Designing a nanobody against a TrmB family regulator

The starting design is a 116-residue nanobody that sits against a mostly helical surface of its target, a TrmB family transcriptional regulator from Gammaproteobacteria. Every structure and binding verdict here is a computed prediction, not a measurement.

Target: MSSPLNNLNSLNLGDLEVAILDQLWREKSATVKTVYSCMRADYGHSTANTIQSAMERLFRKGLLARTKQGHAYSYTPKVSREALVASFMTGMIQRFGSDPATSLSAFVDSNGLDEEALLTINQLIEERRSQGESK

Starting nanobody: QVQLQESGGGLVQAGGSLRLSCAASGNISYILWMGWYRQAPGKEREFVAGIHGGSTNYADSVKGRFTISRDNAKNTVYLQMNSLKPEDTAVYYCAALHVLRRRVYWGQGTQVTVSS

Here is the predicted structure of the unmutated complex.
């Protein structure tokens, strides 16, 4: 039977979502405005609306909690970095039924035929799973 | 962004040895699996070796001859290739898996040529 973390291991995260999680794991909590300000130094092509949408997706995925502070939400991580990584690793091992290195190599084999096309397809599928099914 | 830089390829006589290196740079915190693939002319890219933590695995064709290892302090994976055969001639690619993105990053490849 699946553990509580198995639902998390079916999630795909985009580059921006990972960056936001990294920021929140460092800061413990933040509003959209604070994340946007910090991310401009490192990730300057994203708009505030793009950051807000990504944080809302992370909330809907169960990775962030939020509380209202005046006119804005303050977001906090619901899962530690370590727990999320462990959930993804457990999912890969369960899917391929082998030791960690062999299971991860099997995942890479399935995606290795056309690197650029596979990366593009994975990105589009990931975006549709996180946005289309939720919207 | 993750970038992988291979080095150590070249021309070697059969029975010889080479050591390939692949240095990872950029946003590497979630690069937990690294490995080597190879592609000979006219063939599909094939798995050679992979490593995650202390766990390793190898293609049958290289077991006992090739050893993968990783230096976490340098963010570098190595492939020690011994008892090389002409059949090992290929472009060798480093691969890294970002586990949160479920995205594979590839190096540009390094040529290994084994003459008989």
């Amino acid at each position: 039977m699946s553990s509580p973390l198995n639902n998390l291991n079916s999630l795909n995260l985009g580059d921006l979502e990972v960056a936001i999680l990294d920021q929140l794991w460092r800061e413990k909590s933040a509003t959209v405005k604070t994340v946007y300000s910090c991310m401009r130094a490192d990730y300057g092509h994203s708009t505030a609306n793009t950051i807000q949408s990504a944080m809302e997706r992370l909330f809907r995925k169960g990775l962030l909690a939020r509380t209202k502070q005046g006119h804005a939400y303050s977001y906090t991580p619901k899962v530690s970095r370590e727990a999320l990584v462990a959930s993804f690793m457990t999912g890969m091992i369960q899917r391929f039924g082998s030791d960690p290195a062999t299971s991860l190599s099997a995942f890479v084999d399935s995606n290795g035929l056309d690197e650029e096309a596979l990366l593009t397809i994975n990105q589009l599928i990931e975006e549709r799973r996180s946005q289309g099914e939720s919207k | 962004q993750v970038q992988l830089q291979e080095s150590g390829g070249g021309l070697v006589q059969a029975g010889g040895s080479l050591r390939l290196s692949c240095a990872a740079s950029g946003n590497i915190s979630y690069i937990l699996w690294m490995g080597w693939y190879r592609q000979a002319p006219g063939k599909e890219r094939e798995f050679v070796a992979g490593i995650h933590g202390g766990s390793t695995n190898y293609a049958d064709s290289v077991k006992g001859r090739f050893t993968i290892s990783r230096d976490n302090a340098k963010n570098t994976v190595y492939l020690q290739m011994n008892s090389l055969k002409p059949e090992d001639t290929a472009v060798y690619y480093c691969a890294a898996l970002h586990v949160l993105r479920r995205r594979v990053y590839w190096g540009q490849g390094t040529q290994v040529t084994v003459s008989s």

Numbering runs sequentially along each chain, not by an antibody scheme. All three binding loops take part. In CDR1, Tyr30 hydrogen-bonds to target Asp22 and Arg81, while in CDR2, His52 rests against target Met89, Pro100, Ala101 and Leu104. CDR3 lays Leu97 and Leu100 on hydrophobic surface, and framework residues Tyr37 and Trp106 meet target Val108. Each round makes substitutions in the parent, the best binder so far.

Round 1. With p.Trp33Gln and p.His98Tyr in place, the binder is predicted to fall far below the parent. Trp33 lies against target Leu104, Ser105 and Val108, and His98 against target Val18. The variant has no reliable pose, so its contacts are unknown. Losing tryptophan's broad nonpolar face is a plausible cause, though the tyrosine may share the blame. Neither substitution is kept.

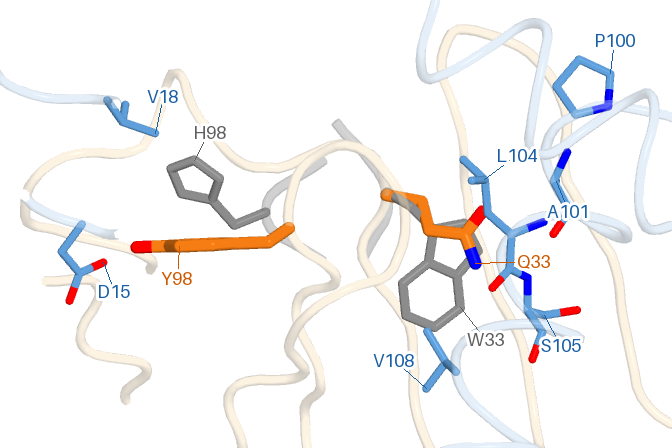
p.Trp33Gln and p.His98Tyr on the parent's pose, with old side chains gray, new ones orange, and target residues including Val18, Leu104 and Val108 blue. In every panel, a dashed line is a polar contact in that particular model; a bond that most other predictions lack is treated as absent in the text.

Round 2. Introducing p.Arg101Tyr and p.Arg102Ser is expected to lower binding sharply. In the parent, Arg101 forms a salt bridge with target Asp15, and Arg102 reaches target Met92, Phe107 and the Asn9 backbone. The variant cannot be placed with confidence, perhaps because tyrosine lacks the charge and serine the reach. The parent stays.

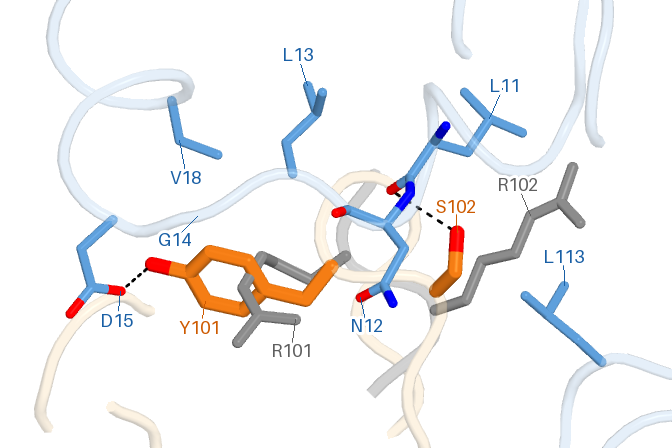
p.Arg101Tyr and p.Arg102Ser beside target Leu11, Asp15 and Val18.

Round 3. For the p.His52Tyr and p.Arg102Phe variant, the computed verdict is beneficial. Tyr52 keeps histidine's neighbors with a larger ring. Phe102 gives up arginine's contacts, including a close approach to the like-charged target Arg95, and settles among target Leu11, Phe88, Leu118 and Ile121. Elsewhere, binder Trp106 gains a hydrogen bond to target Asn111. Both new rings suit their nonpolar surroundings, but the credit cannot be divided. This variant becomes the parent.

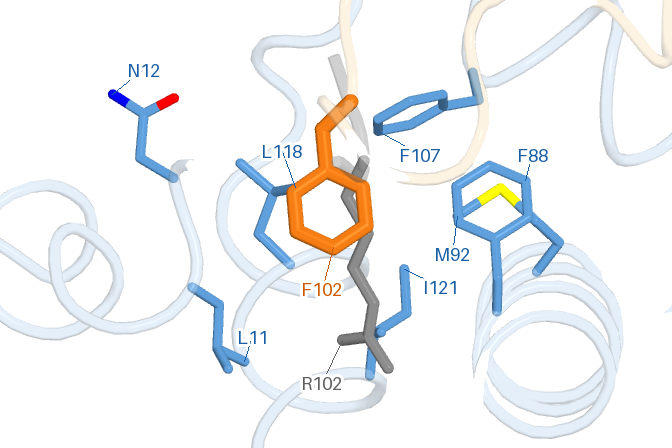
p.Arg102Phe with target Leu11, Phe88, Leu118 and Ile121.

Round 4. With p.Tyr30Asn and p.Arg101Leu in place, the binder is predicted to outbind the parent. Asn30 sheds the ring's packing but keeps hydrogen bonds to target Asp22 and Arg81. Leu101 lies along target Leu13, Gly14, Asp15 and Val18, while binder Arg103 takes over the salt bridge to Asp15. That handover may explain why this charge can be spared. Both substitutions carry forward.

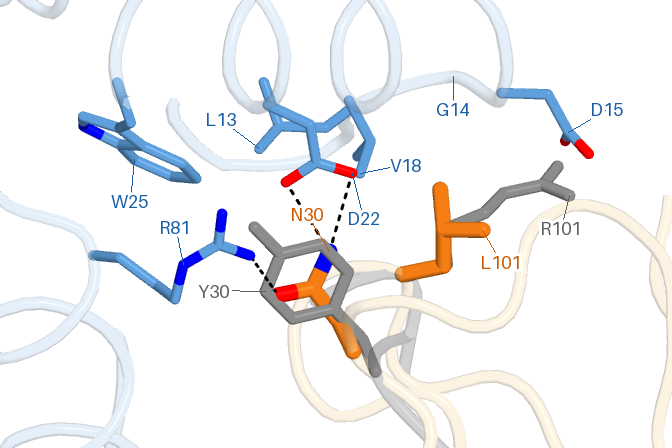
p.Tyr30Asn and p.Arg101Leu with target Asp15, Val18, Asp22 and Arg81.

Round 5. Introducing p.Tyr52Glu and p.Leu97Pro is predicted to weaken binding greatly. The nanobody adopts a different pose. Position 52 leaves target Met89, Pro100 and Leu104 to hydrogen-bond with Ser103, and position 97 trades target Phe107 and Val108 for Met92 and Phe96, keeping Phe88. A charge probably suits the old nonpolar patch poorly, and proline may distort CDR3. Both are dropped.

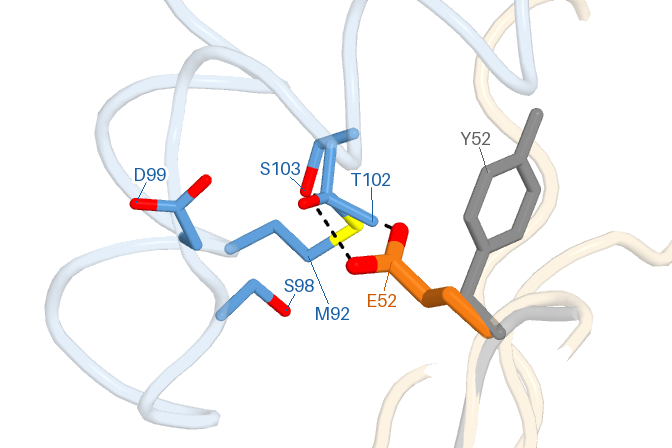
p.Tyr52Glu near target Asp99, Thr102 and Ser103, with the parent laid onto the variant's pose.

Round 6. The p.Leu32Ile and p.Tyr52Leu variant is modeled as strongly detrimental. Ile32 only grazes target Val85, which leucine rests against. Leu52 keeps tyrosine's partners and adds target Ala101, yet nearby binder Ser55 loses its hydrogen bonds to target Asp99 and the Ala101 backbone. Both changes are nonpolar, so shape may matter as much as hydrophobicity. The parent stands.

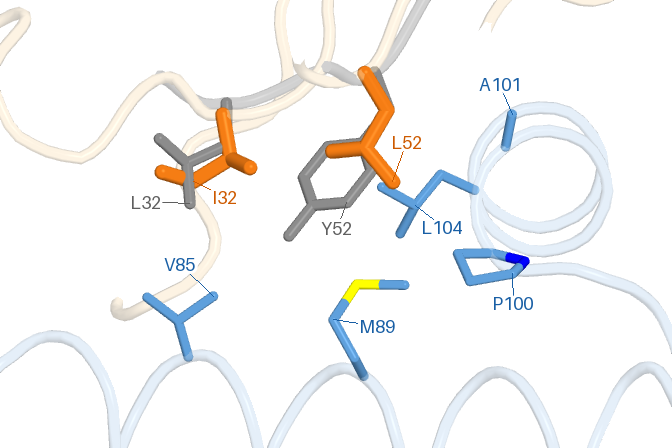
p.Leu32Ile and p.Tyr52Leu with target Val85, Met89, Pro100 and Leu104.

Round 7. With p.Tyr52Arg and p.Tyr105Lys in place, the binder is expected to underperform the parent by a wide margin. Arg52 still meets target Pro100 and Leu104 but loses Met89. Tyr105 only brushes target Asp15, and Lys105 finds no lasting partner. A charge on the nonpolar patch is again a suspect, though it is not tested alone. Neither change survives.

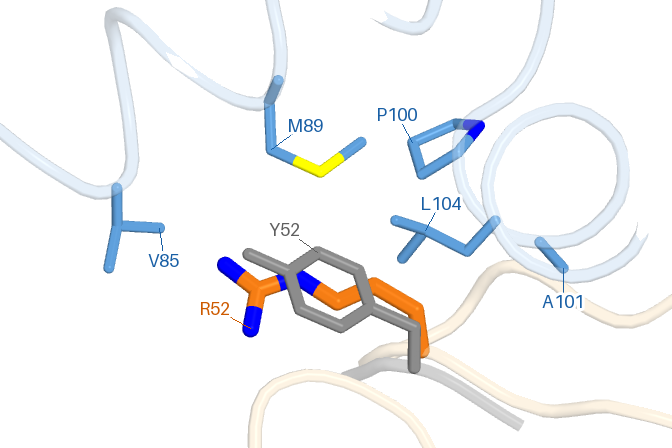
p.Tyr52Arg with target Met89, Pro100 and Leu104.

Round 8. Introducing p.Tyr52Glu and p.Val99Trp lowers predicted binding steeply. No trustworthy pose emerges. Glutamate removes the ring that covers target Met89, Pro100 and Leu104, and tryptophan may be too bulky where Val99 meets target Phe88. The parent is unchanged.

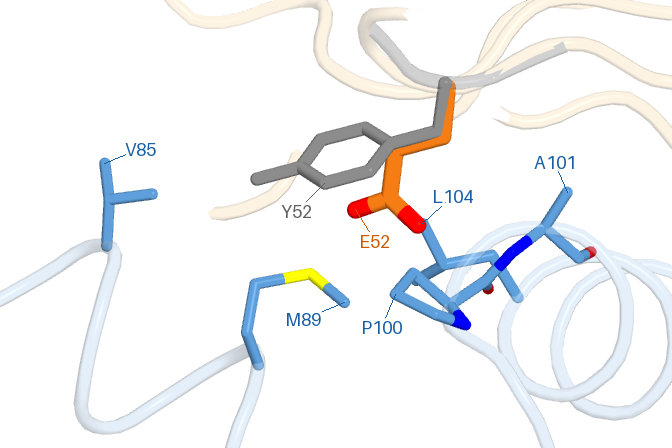
p.Tyr52Glu on the parent's pose, near target Met89, Pro100 and Leu104.

Round 9. For p.Asn57Asp with p.Phe102Gly, the computed verdict is detrimental. Asp57 keeps asparagine's contacts and adds a hydrogen bond to target Thr102. Gly102, with no side chain, vacates the cluster of target Leu11, Phe88, Leu118 and Ile121 and scarcely reaches Phe107. The lost packing looks the likelier cost, although the two effects are not separated. The pair is discarded.

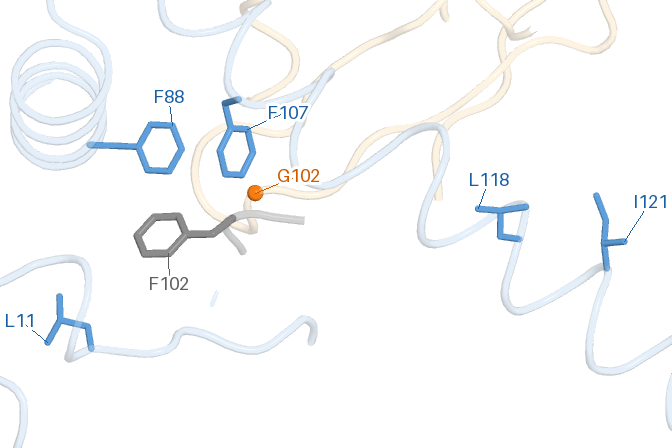
p.Phe102Gly with target Leu11, Phe88, Phe107, Leu118 and Ile121.

Round 10. With p.Asn30Tyr and p.Thr56Leu in place, the binder is predicted to roughly match the parent. Tyr30 makes the same hydrogen bonds as asparagine and restores packing against target Val18, Asp22 and Arg81. Position 56 only skims target Asp99 and Ala101 with either side chain. The ring's extra contact seems to add little, and the parent is retained.

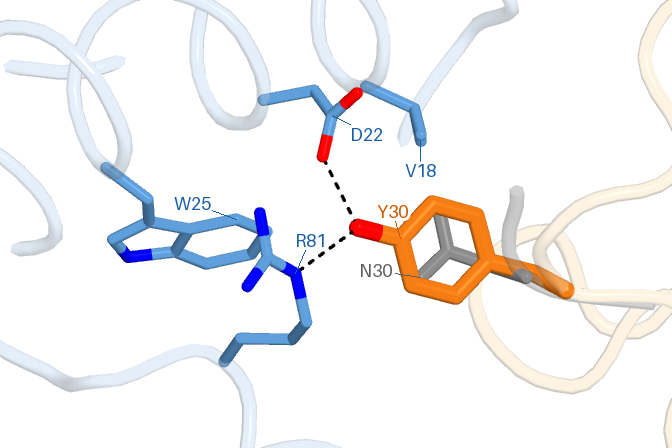
p.Asn30Tyr with target Val18, Asp22, Trp25 and Arg81.

Round 11. Introducing p.Asn57Asp and p.Leu101Met is expected to reduce binding severely. The parent's Asn57 hydrogen-bonds to target Ser105, and its Leu101 covers target Leu13 through Asp15, plus Val18. The variant yields no dependable pose, and the contacts do not explain so large a loss from such modest changes. Neither is kept.

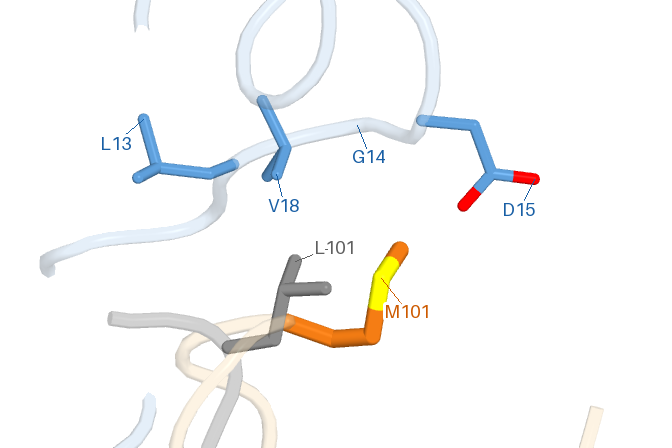
p.Leu101Met with target Leu13, Gly14, Asp15 and Val18.

Round 12. The p.Asn57Asp and p.Phe102Leu variant is computed to be highly detrimental. Its placement is uncertain. Leucine might fill the cluster around target Phe88 less fully than phenylalanine, but size cannot be the whole story, since glycine fares less badly alongside the same Asp57. The parent remains.

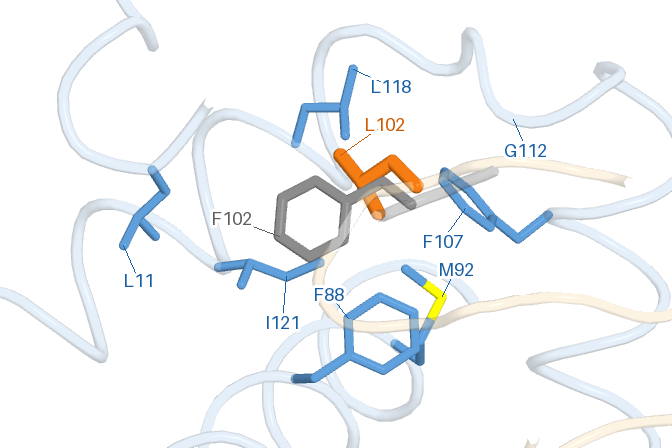
p.Phe102Leu on the parent's pose, near target Leu11, Phe88 and Leu118.

Round 13. With p.Phe102Pro and p.Arg103Leu in place, the binder is predicted to trail far behind the parent. The pair removes both the ring beside target Leu118 and Ile121 and the charge that pairs with target Asp15. Proline may also bend the loop, but there is no credible pose to inspect. Both are rejected.

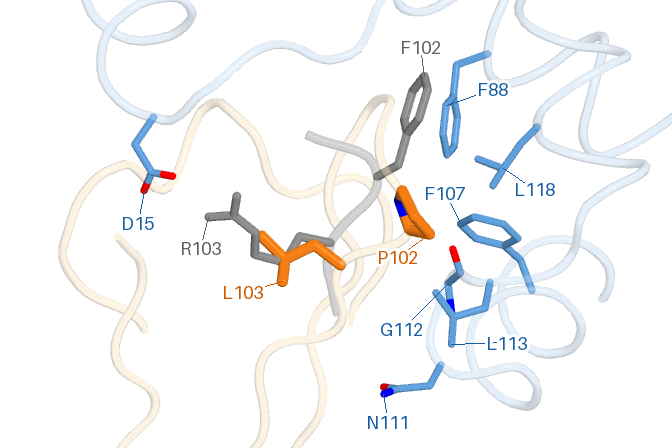
p.Phe102Pro and p.Arg103Leu on the parent's pose, near target Asp15, Phe88 and Leu118.

Round 14. Introducing p.Ser55Asp and p.Arg103Gly cuts predicted binding heavily. Asp55 loses serine's hydrogen bonds to target Asp99 and the Ala101 backbone, possibly because the two aspartates repel. Gly103 loses the salt bridge to target Asp15 and makes no stable contact. Either loss could matter, and the parent stays.

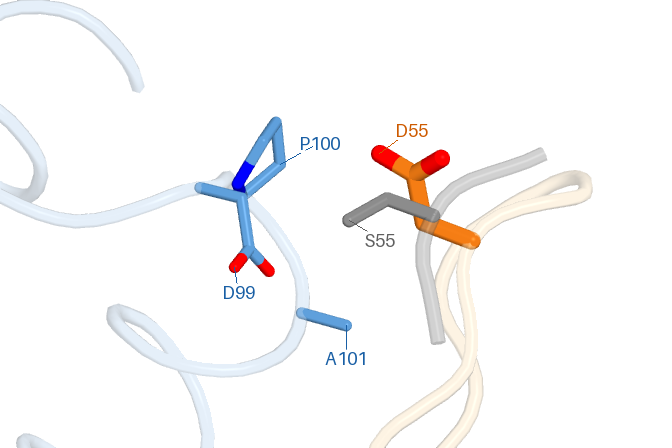
p.Ser55Asp with target Asp99, Pro100 and Ala101.

Round 15. For the p.Asn30Tyr and p.Phe102Arg variant, the computed verdict is essentially inconsequential. Tyr30 again adds packing while holding target Asp22 and Arg81. Arg102 leaves target Leu118 and Ile121, lies against Phe88, Met92 and Phe107, and hydrogen-bonds to target Asn12 and the backbones of Asn9 and Leu11. These contacts may offset the missing ring, so phenylalanine is not the only option here. The parent is kept.

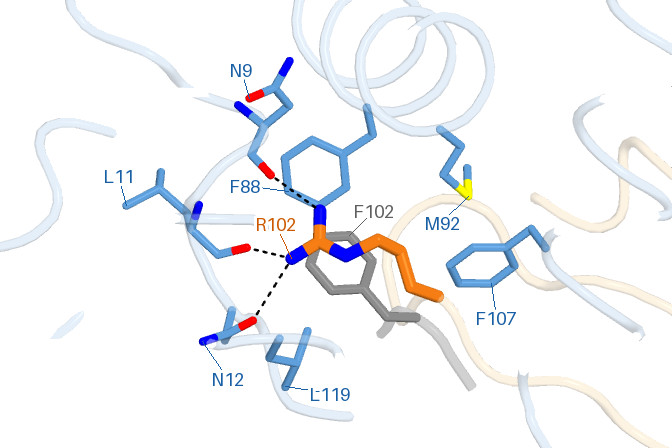
p.Phe102Arg with target Asn9, Leu11, Asn12, Phe88 and Phe107.

Round 16. With p.Leu101His and p.Arg103Ser in place, the binder is expected to do far worse than the parent. No reliable pose results. Histidine is more polar than the leucine beside target Leu13 and Val18, and serine cannot form a salt bridge with target Asp15, so both may loosen the same edge of the interface. Neither carries forward.

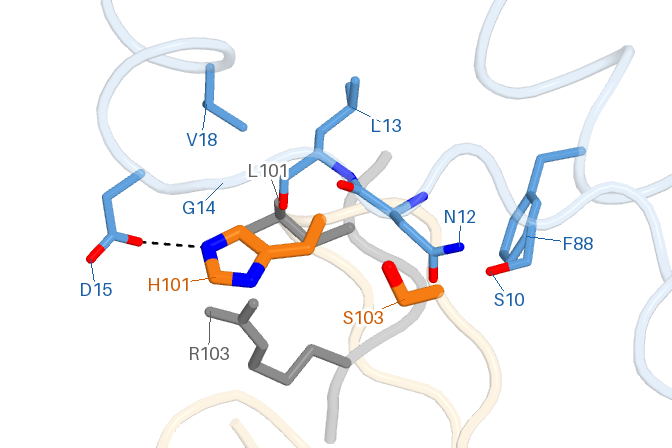
p.Leu101His and p.Arg103Ser with target Leu13, Asp15 and Val18.

Round 17. Introducing p.Asn30Tyr and p.Val104Tyr is predicted to lower binding drastically. Tyr30 keeps the hydrogen bonds to target Asp22 and Arg81, but Tyr104 loses valine's hold on target Val108 and Asn111. The pose shifts, and binder Tyr37 loses its hydrogen bonds to target Ser105 and Asp109. Since Tyr30 is tolerated in rounds 10 and 15, the bulk of Tyr104 is the likelier cause. The variant is set aside.

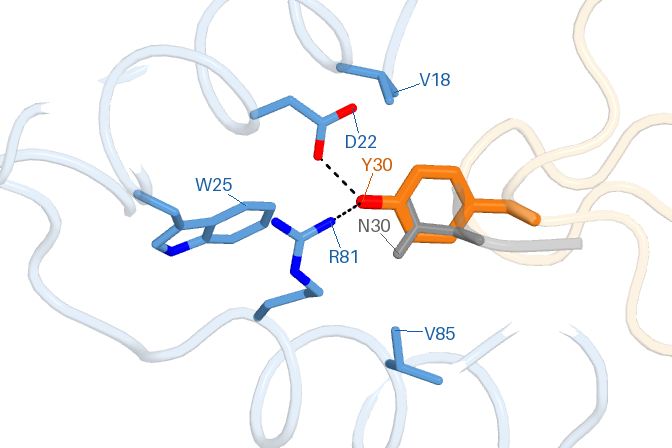
p.Asn30Tyr with target Val18, Asp22, Arg81 and Val85.

The best design overall comes from round 4 and carries p.Tyr30Asn, p.His52Tyr, p.Arg101Leu and p.Arg102Phe. It is predicted to bind far better than the start, with a confidently modeled interface.

Final nanobody: QVQLQESGGGLVQAGGSLRLSCAASGNISNILWMGWYRQAPGKEREFVAGIYGGSTNYADSVKGRFTISRDNAKNTVYLQMNSLKPEDTAVYYCAALHVLLFRVYWGQGTQVTVSS

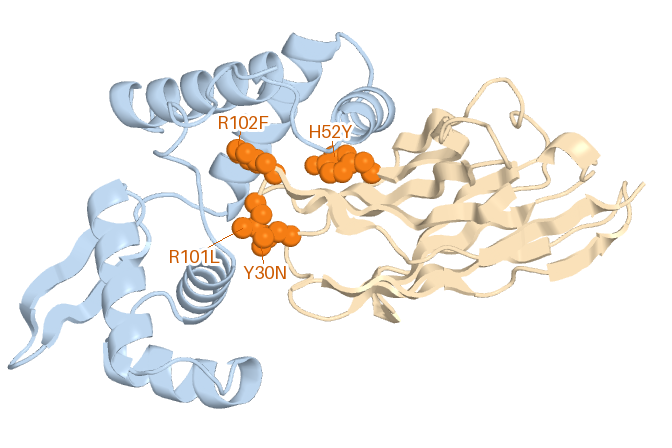
The whole final complex, with the target pale blue, the binder pale orange, and side chains that differ from the start as orange spheres.

For this target, the predictions favor a closely fitted nonpolar center with polar partners around it. Binder Trp33, Leu97, Val99, Leu100 and Val104 cover a surface that includes target Leu84, Phe88, Leu104, Phe107 and Val108. The best designs put tyrosine at binder position 52, against target Met89 and Pro100, and leucine at binder position 101, beside target Val18. Binder position 102 accepts either phenylalanine for hydrophobic packing or arginine for packing plus hydrogen bonds.

Around the rim, they favor asparagine or tyrosine at binder position 30 to hydrogen-bond with target Asp22 and Arg81, and a CDR3 arginine to pair with target Asp15. The binder's small, neutral Ser55 and Asn57 and its framework Tyr37 and Trp106 supply further hydrogen bonds.

The warnings are less certain, because every substitution arrives with a partner. On the binder, the predictions lean against a charge or leucine at 52, aspartate at 55 or 57, proline or glycine in CDR3, large rings at 99 or 104, and giving up Trp33 or Arg103. Even conservative swaps at 32, 101 and 102 appear in much poorer variants, so similar chemistry is no guarantee of a similar predicted fit.